Redesigning a minibinder against a CENP-V/GFA domain-containing protein

The target is a CENP-V/GFA domain-containing protein from Pseudomonadota, and the sequence used here may be one domain of it.

Target sequence: MEAFGNELAGGCHCGNIRYRLQTGKSPAELPLRSCRCSFCRRIGARYTADPEGALRIGIADPAAVSRYRFASGVVDFLVCRRCGGMPAALTGIDGRTFGIVNANTLQTPLEGDAPVVDFSAETPEAGRERRRRTWIGRVTLPEGMEAPG

Starting binder sequence: MKKEMELYAKLFMEEYGDLMNTAMASAKKRGETAKKVLELFEIFADIAEDFVKEEAKQYSRKEMKEIYYYIADKVLERILDFIKKNYLN

Folding the sequences together gives this model.
């Protein structure tokens, strides 16, 4: 029996970057992890995703959104220039957009530990395959927004 | 309910009015059409729905819906006013 999947809303503090995550998992079932890299550590991000889910992103003022990249440059971190929030990150794999959510930006916080994971030793190919398996595989971007990579 | 609807519309505009104004001005600066500016209504209607669910929990579902529609009407009014002033000669 399906009544609804769960729909989790969130975004940056000022509302410029918003998202809705549709998932068959309850909040308690969603994975939660932190990244050891210096960017993610400094911003305090905790990440969640559902590979079987769907992520819809809305942006009120695209001119106030930075797509931040570093190191290999394969991940676009969406940073709001109005309030400084980083609600989601995107990557492109074989012409498809994949996404991951900063759980700290969910309207209703996820509970639990977010184990720190270190990806620095991954080859580019291993990282790409990990994101294909674990990130949200159905991402809808705002009209006119360039797909990642 | 009119007093309550006016209160929440004022609070909504205090919190999101600047984003609305900035988003519309930015769209015009980028050369977007009036139709594209009007589409911001969908974004801010979604924000208004979340705002009411977050801020007006003490009211019944029917009352929250009335507050939402009042805010949405004010959002639309502001967008149409911007279009009138900036796109119509």
């Amino acid at each position: 029996m399906e009544a609804f999947g769960n729909e989790l809303a969130g975004g940056c503090h000022c509302g410029n970057i918003r998202y809705r995550l549709q998932t068959g998992k309850s909040p308690a079932e969603l994975p939660l992890r932190s990244c050891r890299c210096s960017f993610c550590r400094r911003i305090g991000a905790r990440y969640t995703a559902d590979p079987e889910g769907a992520l819809r992103i809305g942006i009120a003022d695209p001119a106030a959104v930075s797509r931040y990249r570093f190191a290999s440059g394969v991940v676009d971190f969406l940073v709001c220039r109005r309030c400084g929030g980083m609600p989601a990150a995107l990557t492109g794999i074989d012409g498809r957009t994949f996404g991951i959510v900063n759980a700290n930006t969910l309207q209703t916080p996820l509970e639990g530990d977010a184990p720190v994971v270190d990806f620095s030793a991954e080859t580019p190919e291993a990282g790409r395959e990990r994101r294909r398996r674990t990130w949200i595989g159905r991402v809808t971007l705002p009209e006119g927004m360039e797909a990642p990579g | 309910m009119k007093k309550e609807m006016e209160l929440y519309a004022k609070l909504f505009m205090e919190e999101y009015g600047d984003l609305m104004n900035t988003a519309m001005a930015s769209a015009k600066k980028r050369g977007e059409t009036a139709k594209k500016v009007l589409e911001l209504f969908e974004i801010f209607a979604d924000i208004a729905e979340d705002f009411v669910k977050e801020e007006a929990k003490q009211y019944s579902r029917k009352e929250m819906k009335e507050i939402y529609y009042y805010i949405a009407d004010k959002v639309l009014e502001r967008i149409l006013d911007f279009i009138k002033k900036n796109y119509l000669n």

The structures described here are computed models, and the binding outcomes were likewise estimated by computation from predicted interface scores; none of them has been measured.

The first candidate carried L19K/I47A, and the pair was predicted to impair binding severely relative to the parent, meaning the best design so far, here the starting one. In the parent, the binder's Leu19, on helix 1, packed against the target's Gly15, Asn16, Ala60 and Arg82, while Ile47, on helix 2, lay against the target's Arg18. The candidate could not be placed on the target with confidence, so its new contacts cannot be read. A likely factor is that Lys19 brought a positive charge toward the target's Arg82, but the two substitutions were not separated. The parent was kept.

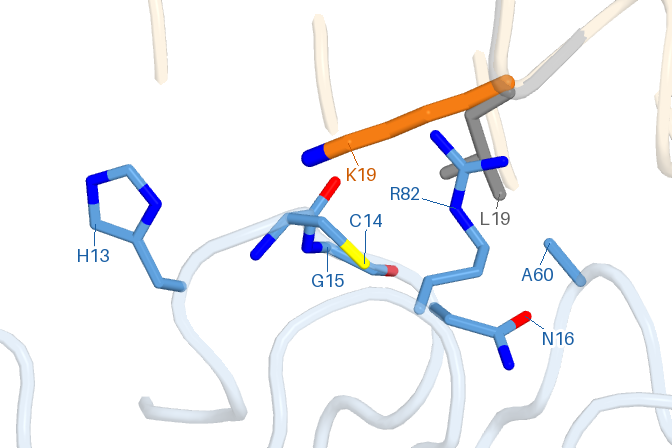
L19K laid onto the earlier design's pose, with the old side chain in gray, the new one in orange and the target's residues, including Gly15, Asn16, Ala60 and Arg82, in blue. Only one of the repeated predictions is pictured each time, with dashes for its possible hydrogen bonds; the text counts only contacts that most of the models share.

Next came E54G, a single substitution near the end of helix 2, which was predicted to leave binding essentially unchanged. Glu54 had hydrogen-bonded to the target's Gln107, and glycine, having no side chain, made no lasting contact there. This suggests that the hydrogen bond contributed little in this design. With nothing gained, the parent stayed as it was.

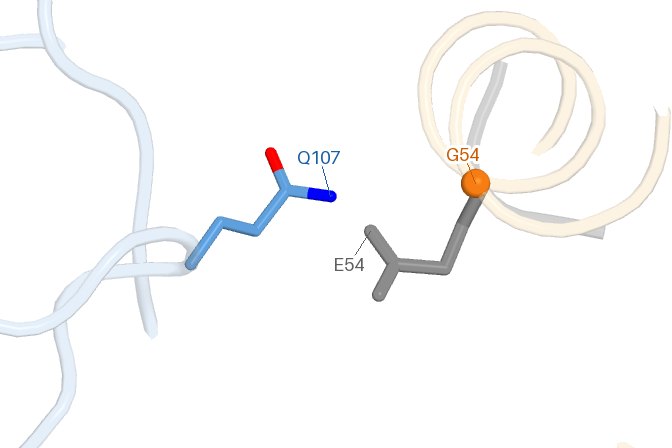
E54G beside the target's Gln107.

I43S, in the middle of helix 2, was predicted to impair binding. The binder's Ile43 had packed on the target's Ala60; Ser43 made only a marginal contact with the target's Ile59. The hydrogen bond from Glu54 to Gln107 also disappeared, although the previous candidate had lost it at no clear cost. The probable reason is that serine is too small and too polar to replace a greasy side chain against Ala60. The substitution was dropped.

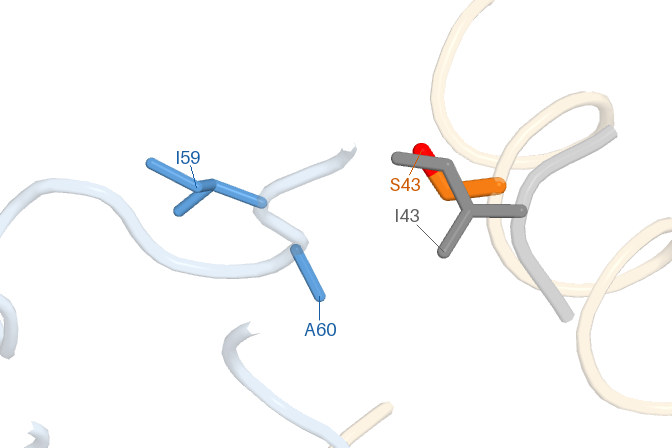
I43S near the target's Ile59 and Ala60.

Y16L, on helix 1, was also predicted to impair binding. Here the contacts offer no explanation: Tyr16 only grazed the target's Cys14, and Leu16 did the same. The change exchanged an aromatic ring with a hydroxyl for a purely aliphatic side chain, but nothing in the modelled interface shows why that should matter. Tyr16 was retained.

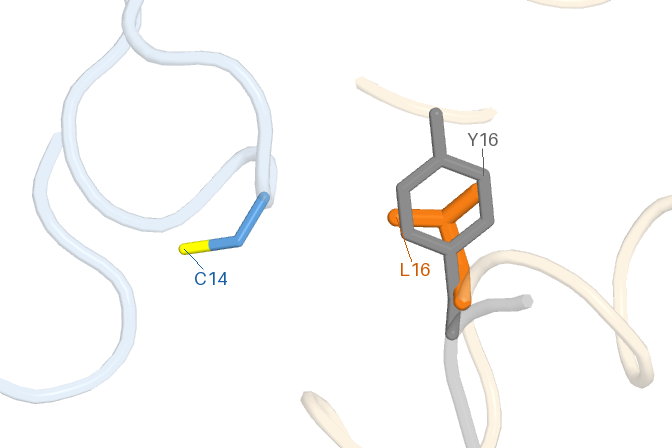
Y16L near the target's Cys14.

The candidate with I43V/I47N was predicted to improve binding, and it became the new parent. Val43 kept the packing on the target's Ala60, and Asn47 kept a contact with the target's Arg18. Nearby on helix 2, Asp46 now packed on the target's Arg20, and Glu49 formed a salt bridge with that same arginine. The added pairing of opposite charges may account for the gain, though the model cannot say which substitution brought it about. At position 43, at least, a slightly smaller hydrophobic residue still made the contact that serine had lost.

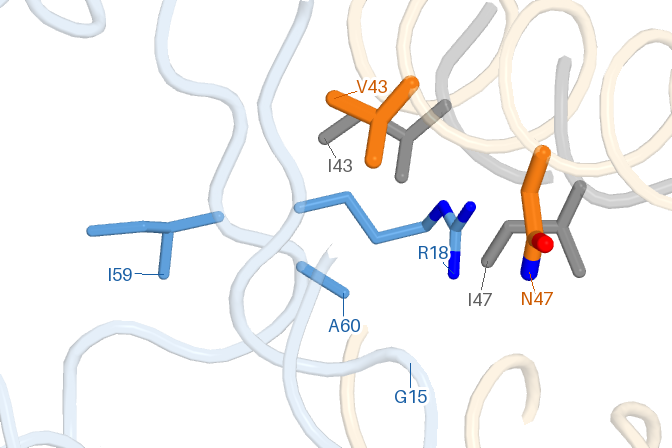
I43V and I47N with the target's Gly15, Arg18, Ile59 and Ala60.

R61M/M64W, both on helix 3, was predicted to impair binding relative to this new parent. Residue 61 made no lasting contact with the target either before or after. Met64, however, had packed on the target's Phe4, and Trp64 did not, despite its larger surface. Asn47 gained a hydrogen bond to the target's Arg18, which evidently did not compensate. Losing the hydrophobic contact with Phe4 is the likeliest cause, but R61M cannot be excluded. Neither substitution was carried forward.

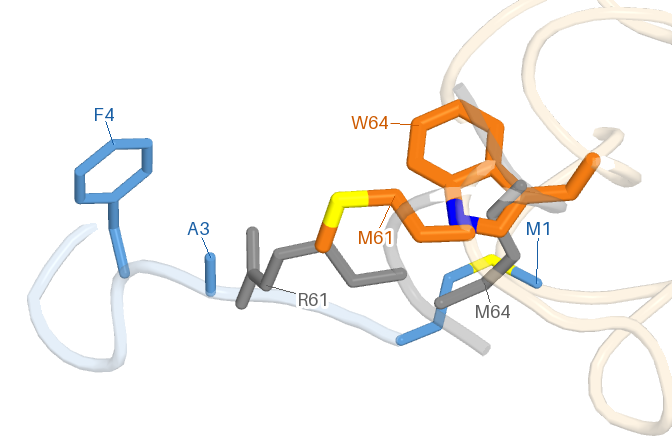
R61M and M64W near the target's Met1, Ala3 and Phe4.

N47Y/E54Q was predicted to impair binding. Tyr47 looked productive in isolation, packing on the target's Gly15 and Arg18 and hydrogen-bonding to the backbone of Gly15. Gln54 packed on the target's Gln107, where Glu54 had made only slight contact, and the binder's Tyr16 gained a hydrogen bond to Arg18. Against this, Asp46 lost its packing on the target's Arg20 and its salt bridge with Arg56. One reading is that the bulk of tyrosine disturbed its neighbor, at a cost greater than the new contacts repaid. The parent kept Asn47 and Glu54.

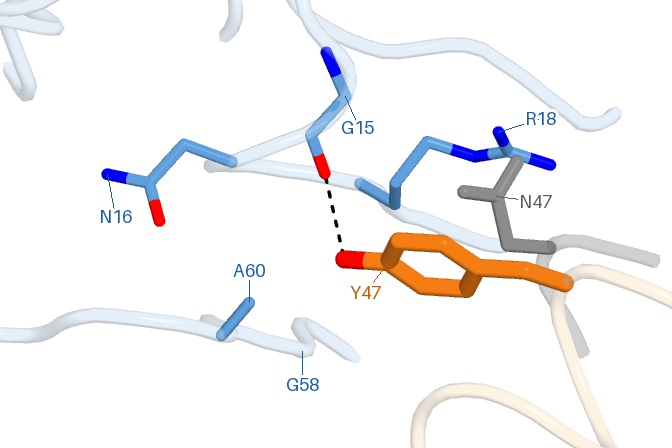
N47Y with the target's Gly15, Asn16, Arg18, Gly58 and Ala60.

K36V/E49N, on helix 2, was predicted to diminish binding by a wide margin. In the parent, Lys36 hydrogen-bonded to the backbone of the target's Glu143. Glu49 did more: it packed on the target's Ala3 and Phe4, hydrogen-bonded to the backbone of Phe4 and formed a salt bridge with Arg20. The variant had no reliable pose. Valine cannot hydrogen-bond through its side chain, and asparagine carries no charge to pair with Arg20, so either loss could have contributed. Both original residues stayed.

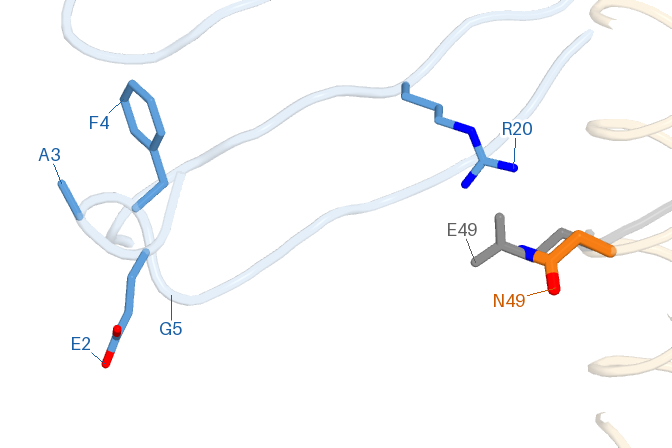
E49N near the target's Glu2, Ala3, Phe4, Gly5 and Arg20.

D46F/Y69F was predicted to impair binding. Asp46, on helix 2, had formed salt bridges with the target's Arg20 and Arg56, along with a hydrogen bond from its own backbone to Arg20. Phe46 packed on both arginines but made neither salt bridge, and the backbone hydrogen bond was gone too. Tyr69, on helix 3, did not touch the target, nor did its replacement. The exchange of charge pairing for aromatic packing may have been unfavorable, but the effect of Y69F was not isolated. The parent was unchanged.

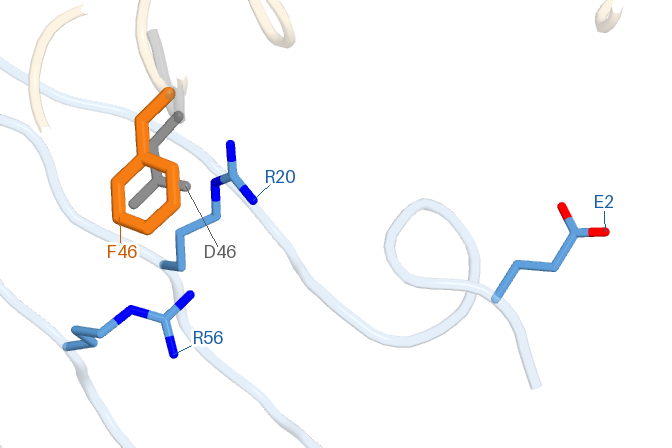
D46F with the target's Glu2, Arg20 and Arg56.

E49Q/D50S was predicted to impair binding severely. Both positions face the target's arginines: Glu49 paired with Arg20, and Asp50 formed salt bridges with Arg18 and Arg20 while its backbone hydrogen-bonded to Gln107. The candidate again lacked a trustworthy pose. Glutamine and serine are polar but uncharged, so the simplest inference is that removing two negative charges from beside two arginines was costly. How much each contributed is unknown, and both acids were retained.

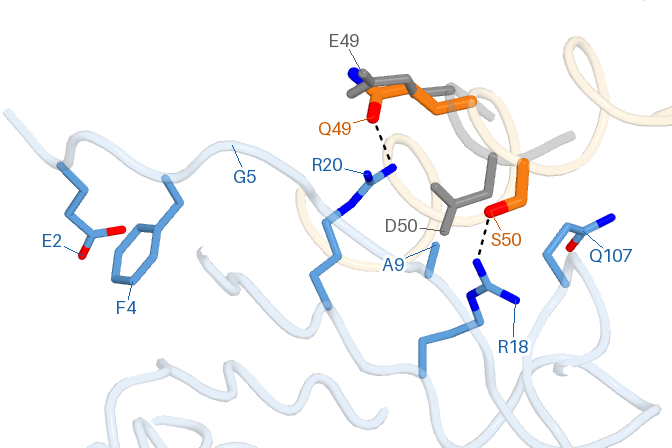
E49Q and D50S with the target's Phe4, Arg18, Arg20 and Gln107 among the residues drawn.

E49R/K53N was predicted to impair binding. Arg49 still packed on the target's Phe4, but it placed a positive charge close to the target's Arg20, where Glu49 had made a salt bridge. Asn53 also packed on Phe4, yet it lost the hydrogen bond that Lys53 had made to the backbone of the target's Gly5. Asp46 no longer packed on Arg20. Repulsion between the two arginines is a reasonable explanation, with K53N as a possible second contributor. The parent was kept.

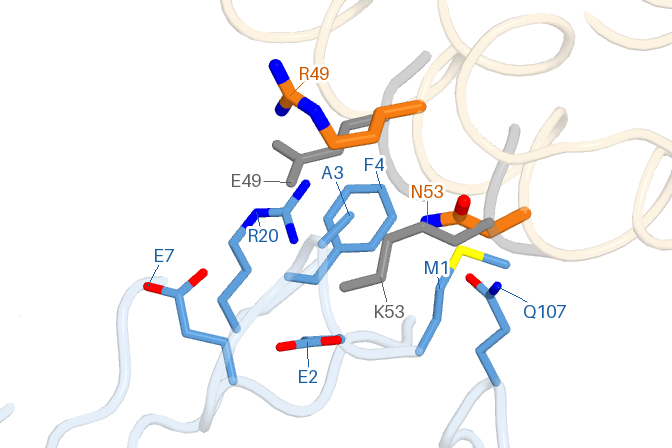
E49R and K53N near the target's Ala3, Phe4 and Arg20, among other residues drawn.

Y16L/Y69L, which tried Leu16 again in the newer parent, was predicted to impair binding. Leu16 grazed the target's Cys14, much as Tyr16 had grazed Cys14 and Gly15, and residue 69 touched nothing on the target in either form. Asn47 even gained a hydrogen bond to the target's Arg18. The contacts therefore do not explain the result, though it agrees with the earlier test of Y16L alone. Both tyrosines remained.

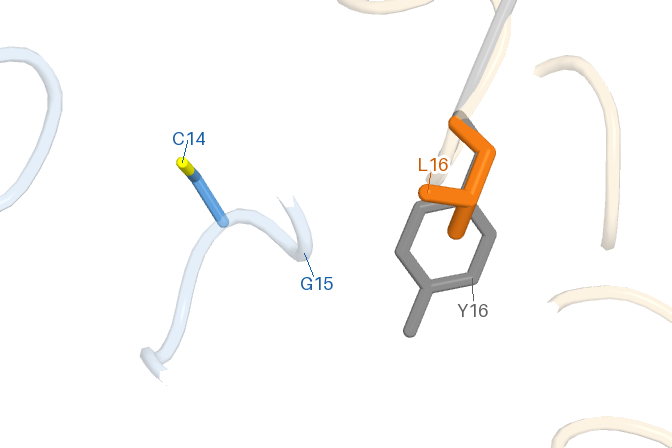
Y16L near the target's Cys14 and Gly15.

N47M/E54F was predicted to impair binding, even though both new side chains packed on the target: Met47 on Gly15 and Arg18, and Phe54 on Gln107. Elsewhere, Asp46 lost its packing on the target's Arg20, and the binder's Lys53 came close to that arginine, setting two positive charges near each other. These shifts may have outweighed the added hydrophobic contact, but the pair does not show which substitution was responsible. Asn47 and Glu54 stayed in the parent.

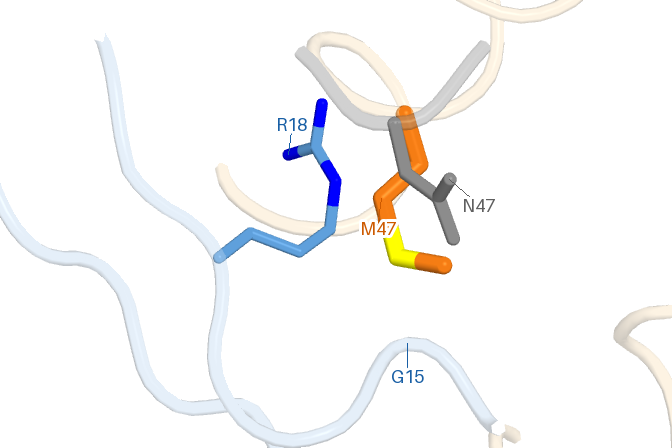
N47M with the target's Gly15 and Arg18.

L7K/E54Q was predicted to boost binding, and both substitutions were carried into a new parent. Position 7, on helix 1, made no lasting contact with the target as either leucine or lysine. Gln54 packed on and hydrogen-bonded to the target's Gln107, which Glu54 had barely reached. A neutral amide meeting another amide is a plausible source of the gain. Still, E54Q had appeared earlier in a weaker candidate alongside N47Y, and L7K might have helped in a way the interface does not show.

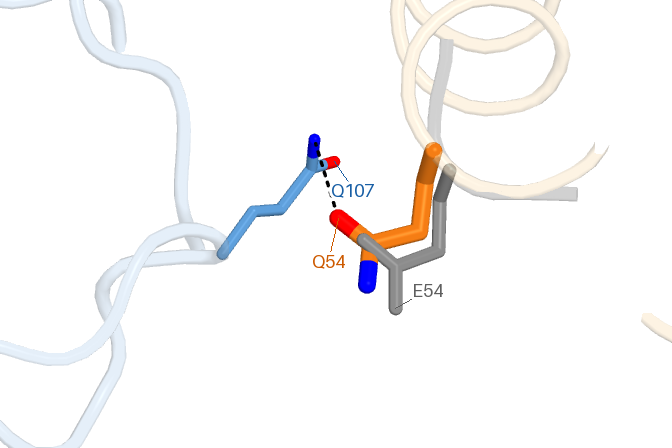
E54Q beside the target's Gln107.

S26Y/K36V was predicted to diminish binding drastically. Ser26, on helix 1, had hydrogen-bonded to the target's Asp61, while Lys36 sat at the edge of contact with the target's Glu143. No dependable pose emerged for the candidate. Tyrosine is much larger than serine and may not fit beside Asp61, while valine gives up a positive charge near Glu143. The substitutions were not separated, and neither was kept.

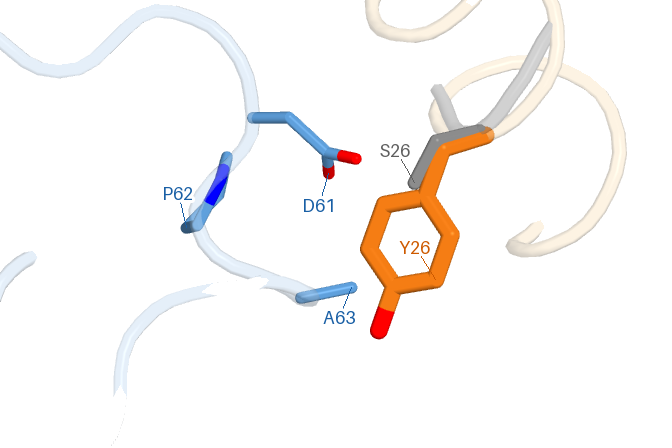
S26Y laid onto the earlier design's pose, with the target's Asp61, Pro62 and Ala63.

Y68H, a single substitution on helix 3, was predicted to impair binding severely. Tyr68 had packed on the target's Ala3 and Phe4; His68 made no lasting contact with the target. The damage extended to helix 2, where Glu49 lost its packing on those same two residues and its hydrogen bond to the backbone of Phe4. Histidine's smaller, more polar ring probably suits this hydrophobic patch less well than tyrosine's. Tyr68 was retained.

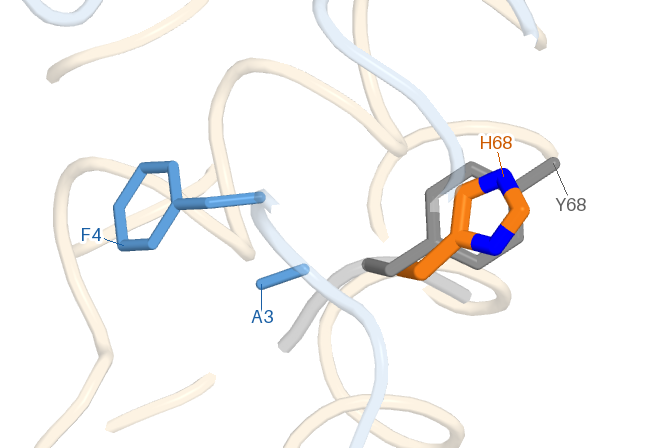
Y68H with the target's Ala3 and Phe4.

D46M, tested alone on helix 2, was predicted to improve binding by a large margin and gave the next parent. Asp46 had packed on the target's Arg20, formed a salt bridge with it and hydrogen-bonded to it through its own backbone. Met46 lost the salt bridge but kept the backbone hydrogen bond, and it packed on the target's Arg18, Arg20 and Arg56. Around it, Glu42 formed a salt bridge with Arg56, Val43 packed on Arg18, and Lys36 hydrogen-bonded to the backbone of Glu143. Two contacts were lost: Asp50 with Ala9, and Lys53 with the backbone of Gly5. The likely advantage is that methionine's long, flexible side chain can lie against several arginines while nearby acids supply the charge. Loss of the Asp46 salt bridges therefore cannot, on its own, explain why the D46F/Y69F candidate did poorly.

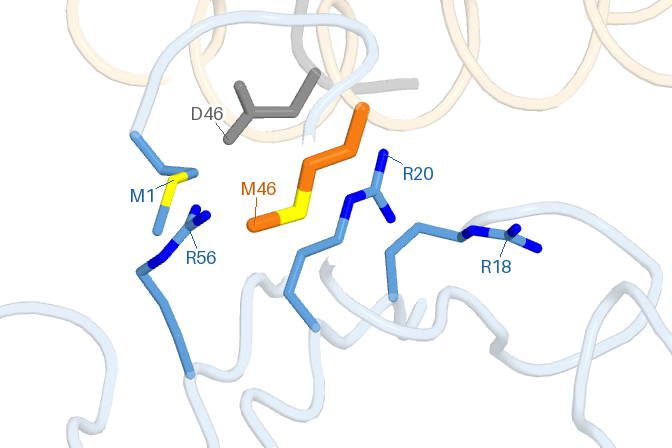
D46M with the target's Met1, Arg18, Arg20 and Arg56.

T22E/N47I was predicted to impair binding. On helix 1, Glu22 gained a salt bridge with the target's Arg82. On helix 2, Ile47 still packed on the target's Gly15 and Arg18 but could not make the hydrogen bond that Asn47 had made to the backbone of Gly15. Gln54 packed on Gln107, while three contacts vanished: Ala23 with Asp61, Glu42 with Arg56 and Val43 with Arg18. Losing asparagine's polar group is a probable part of the cause, though T22E may have contributed. The parent stayed unchanged.

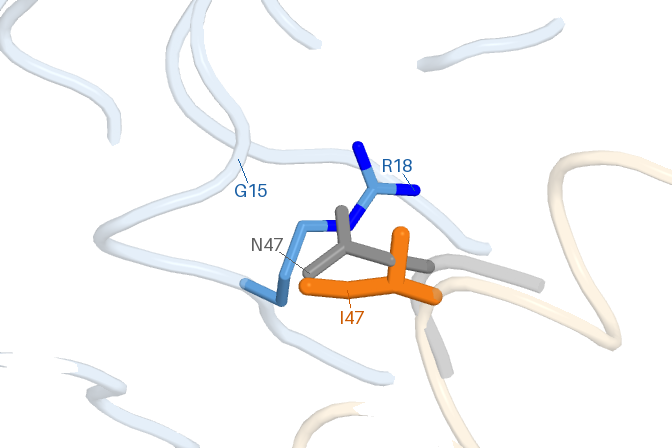
N47I with the target's Gly15 and Arg18.

L19E/E49V was predicted to impair binding severely. Leu19 had packed on the target's Gly15, Asn16, Ala60 and Arg82, and Glu49 had again combined packing on Ala3 and Phe4 with a hydrogen bond to the Phe4 backbone and a salt bridge with Arg20. The variant had no confident placement. It put a charge where a hydrophobic side chain had packed and removed one where a salt bridge had formed, and either change could plausibly hurt. Neither was adopted.

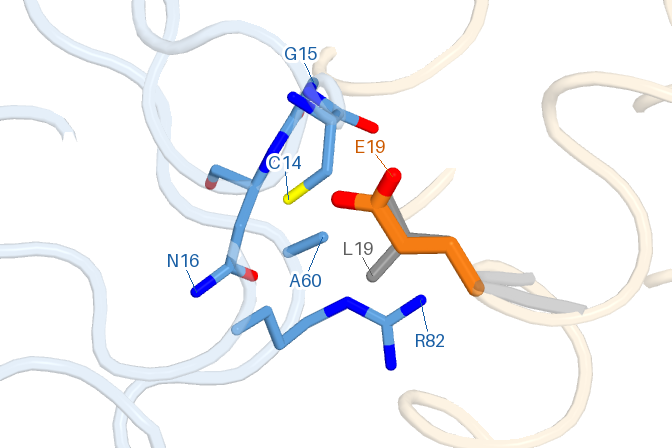
L19E laid onto the earlier design's pose, with the target's Cys14, Gly15, Asn16, Ala60 and Arg82.

The best design overall was therefore the D46M candidate, which carries L7K, I43V, D46M, I47N and E54Q relative to the start and is predicted to bind far better than the starting design.

Final binder sequence: MKKEMEKYAKLFMEEYGDLMNTAMASAKKRGETAKKVLELFEVFAMNAEDFVKQEAKQYSRKEMKEIYYYIADKVLERILDFIKKNYLN

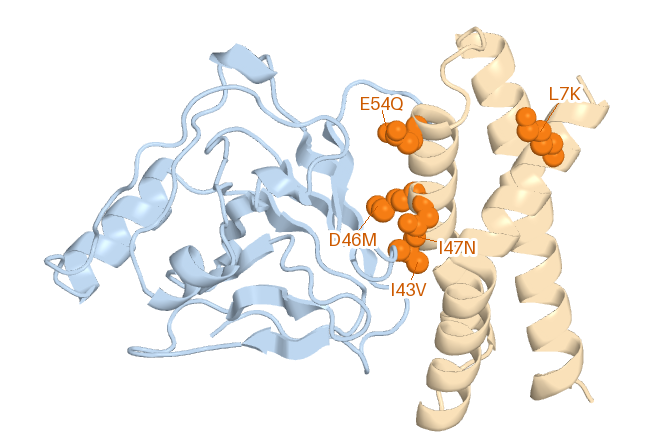
The whole final complex, with the target in pale blue, the binder in pale orange and the side chains that differ from the start shown as orange spheres.

Taken together, the predictions favor a binder whose second helix meets the target's arginines with a mixture of acids and one long, flexible hydrophobic side chain. Methionine at position 46 has the clearest support, since it was tested alone; phenylalanine there did poorly, but only alongside Y69F. Glutamate at 49 looks important, because asparagine, glutamine, arginine and valine all fared worse, though always with a second substitution. Aspartate at 50 probably matters for the same reason of charge, on the evidence of one pair.

Position 43 calls for a modest hydrophobic residue against Ala60: valine served well, and serine did not. At 47, the predictions favor asparagine, which is small and polar, over tyrosine, methionine or isoleucine, again from paired tests. Position 54 is more forgiving: glycine changed little, and glutamine appeared in both a better and a worse pair.

On helix 3, an aromatic tyrosine at 68 is strongly favored against Ala3 and Phe4, and methionine at 64 appears to suit Phe4 better than tryptophan. On helix 1, leucine at 19 is the safer choice, as both charged replacements belonged to pairs that failed badly. Tyrosine at 16 is preferred over leucine for reasons the contacts do not reveal. Lysine at 36 and serine at 26 are best left alone until each is tested separately.

What to avoid follows from this: positive charge facing Arg20, loss of the acids beside the arginines, polar replacements in the hydrophobic contacts at 43 and 68, and extra bulk at 47, even when it appears to add contacts.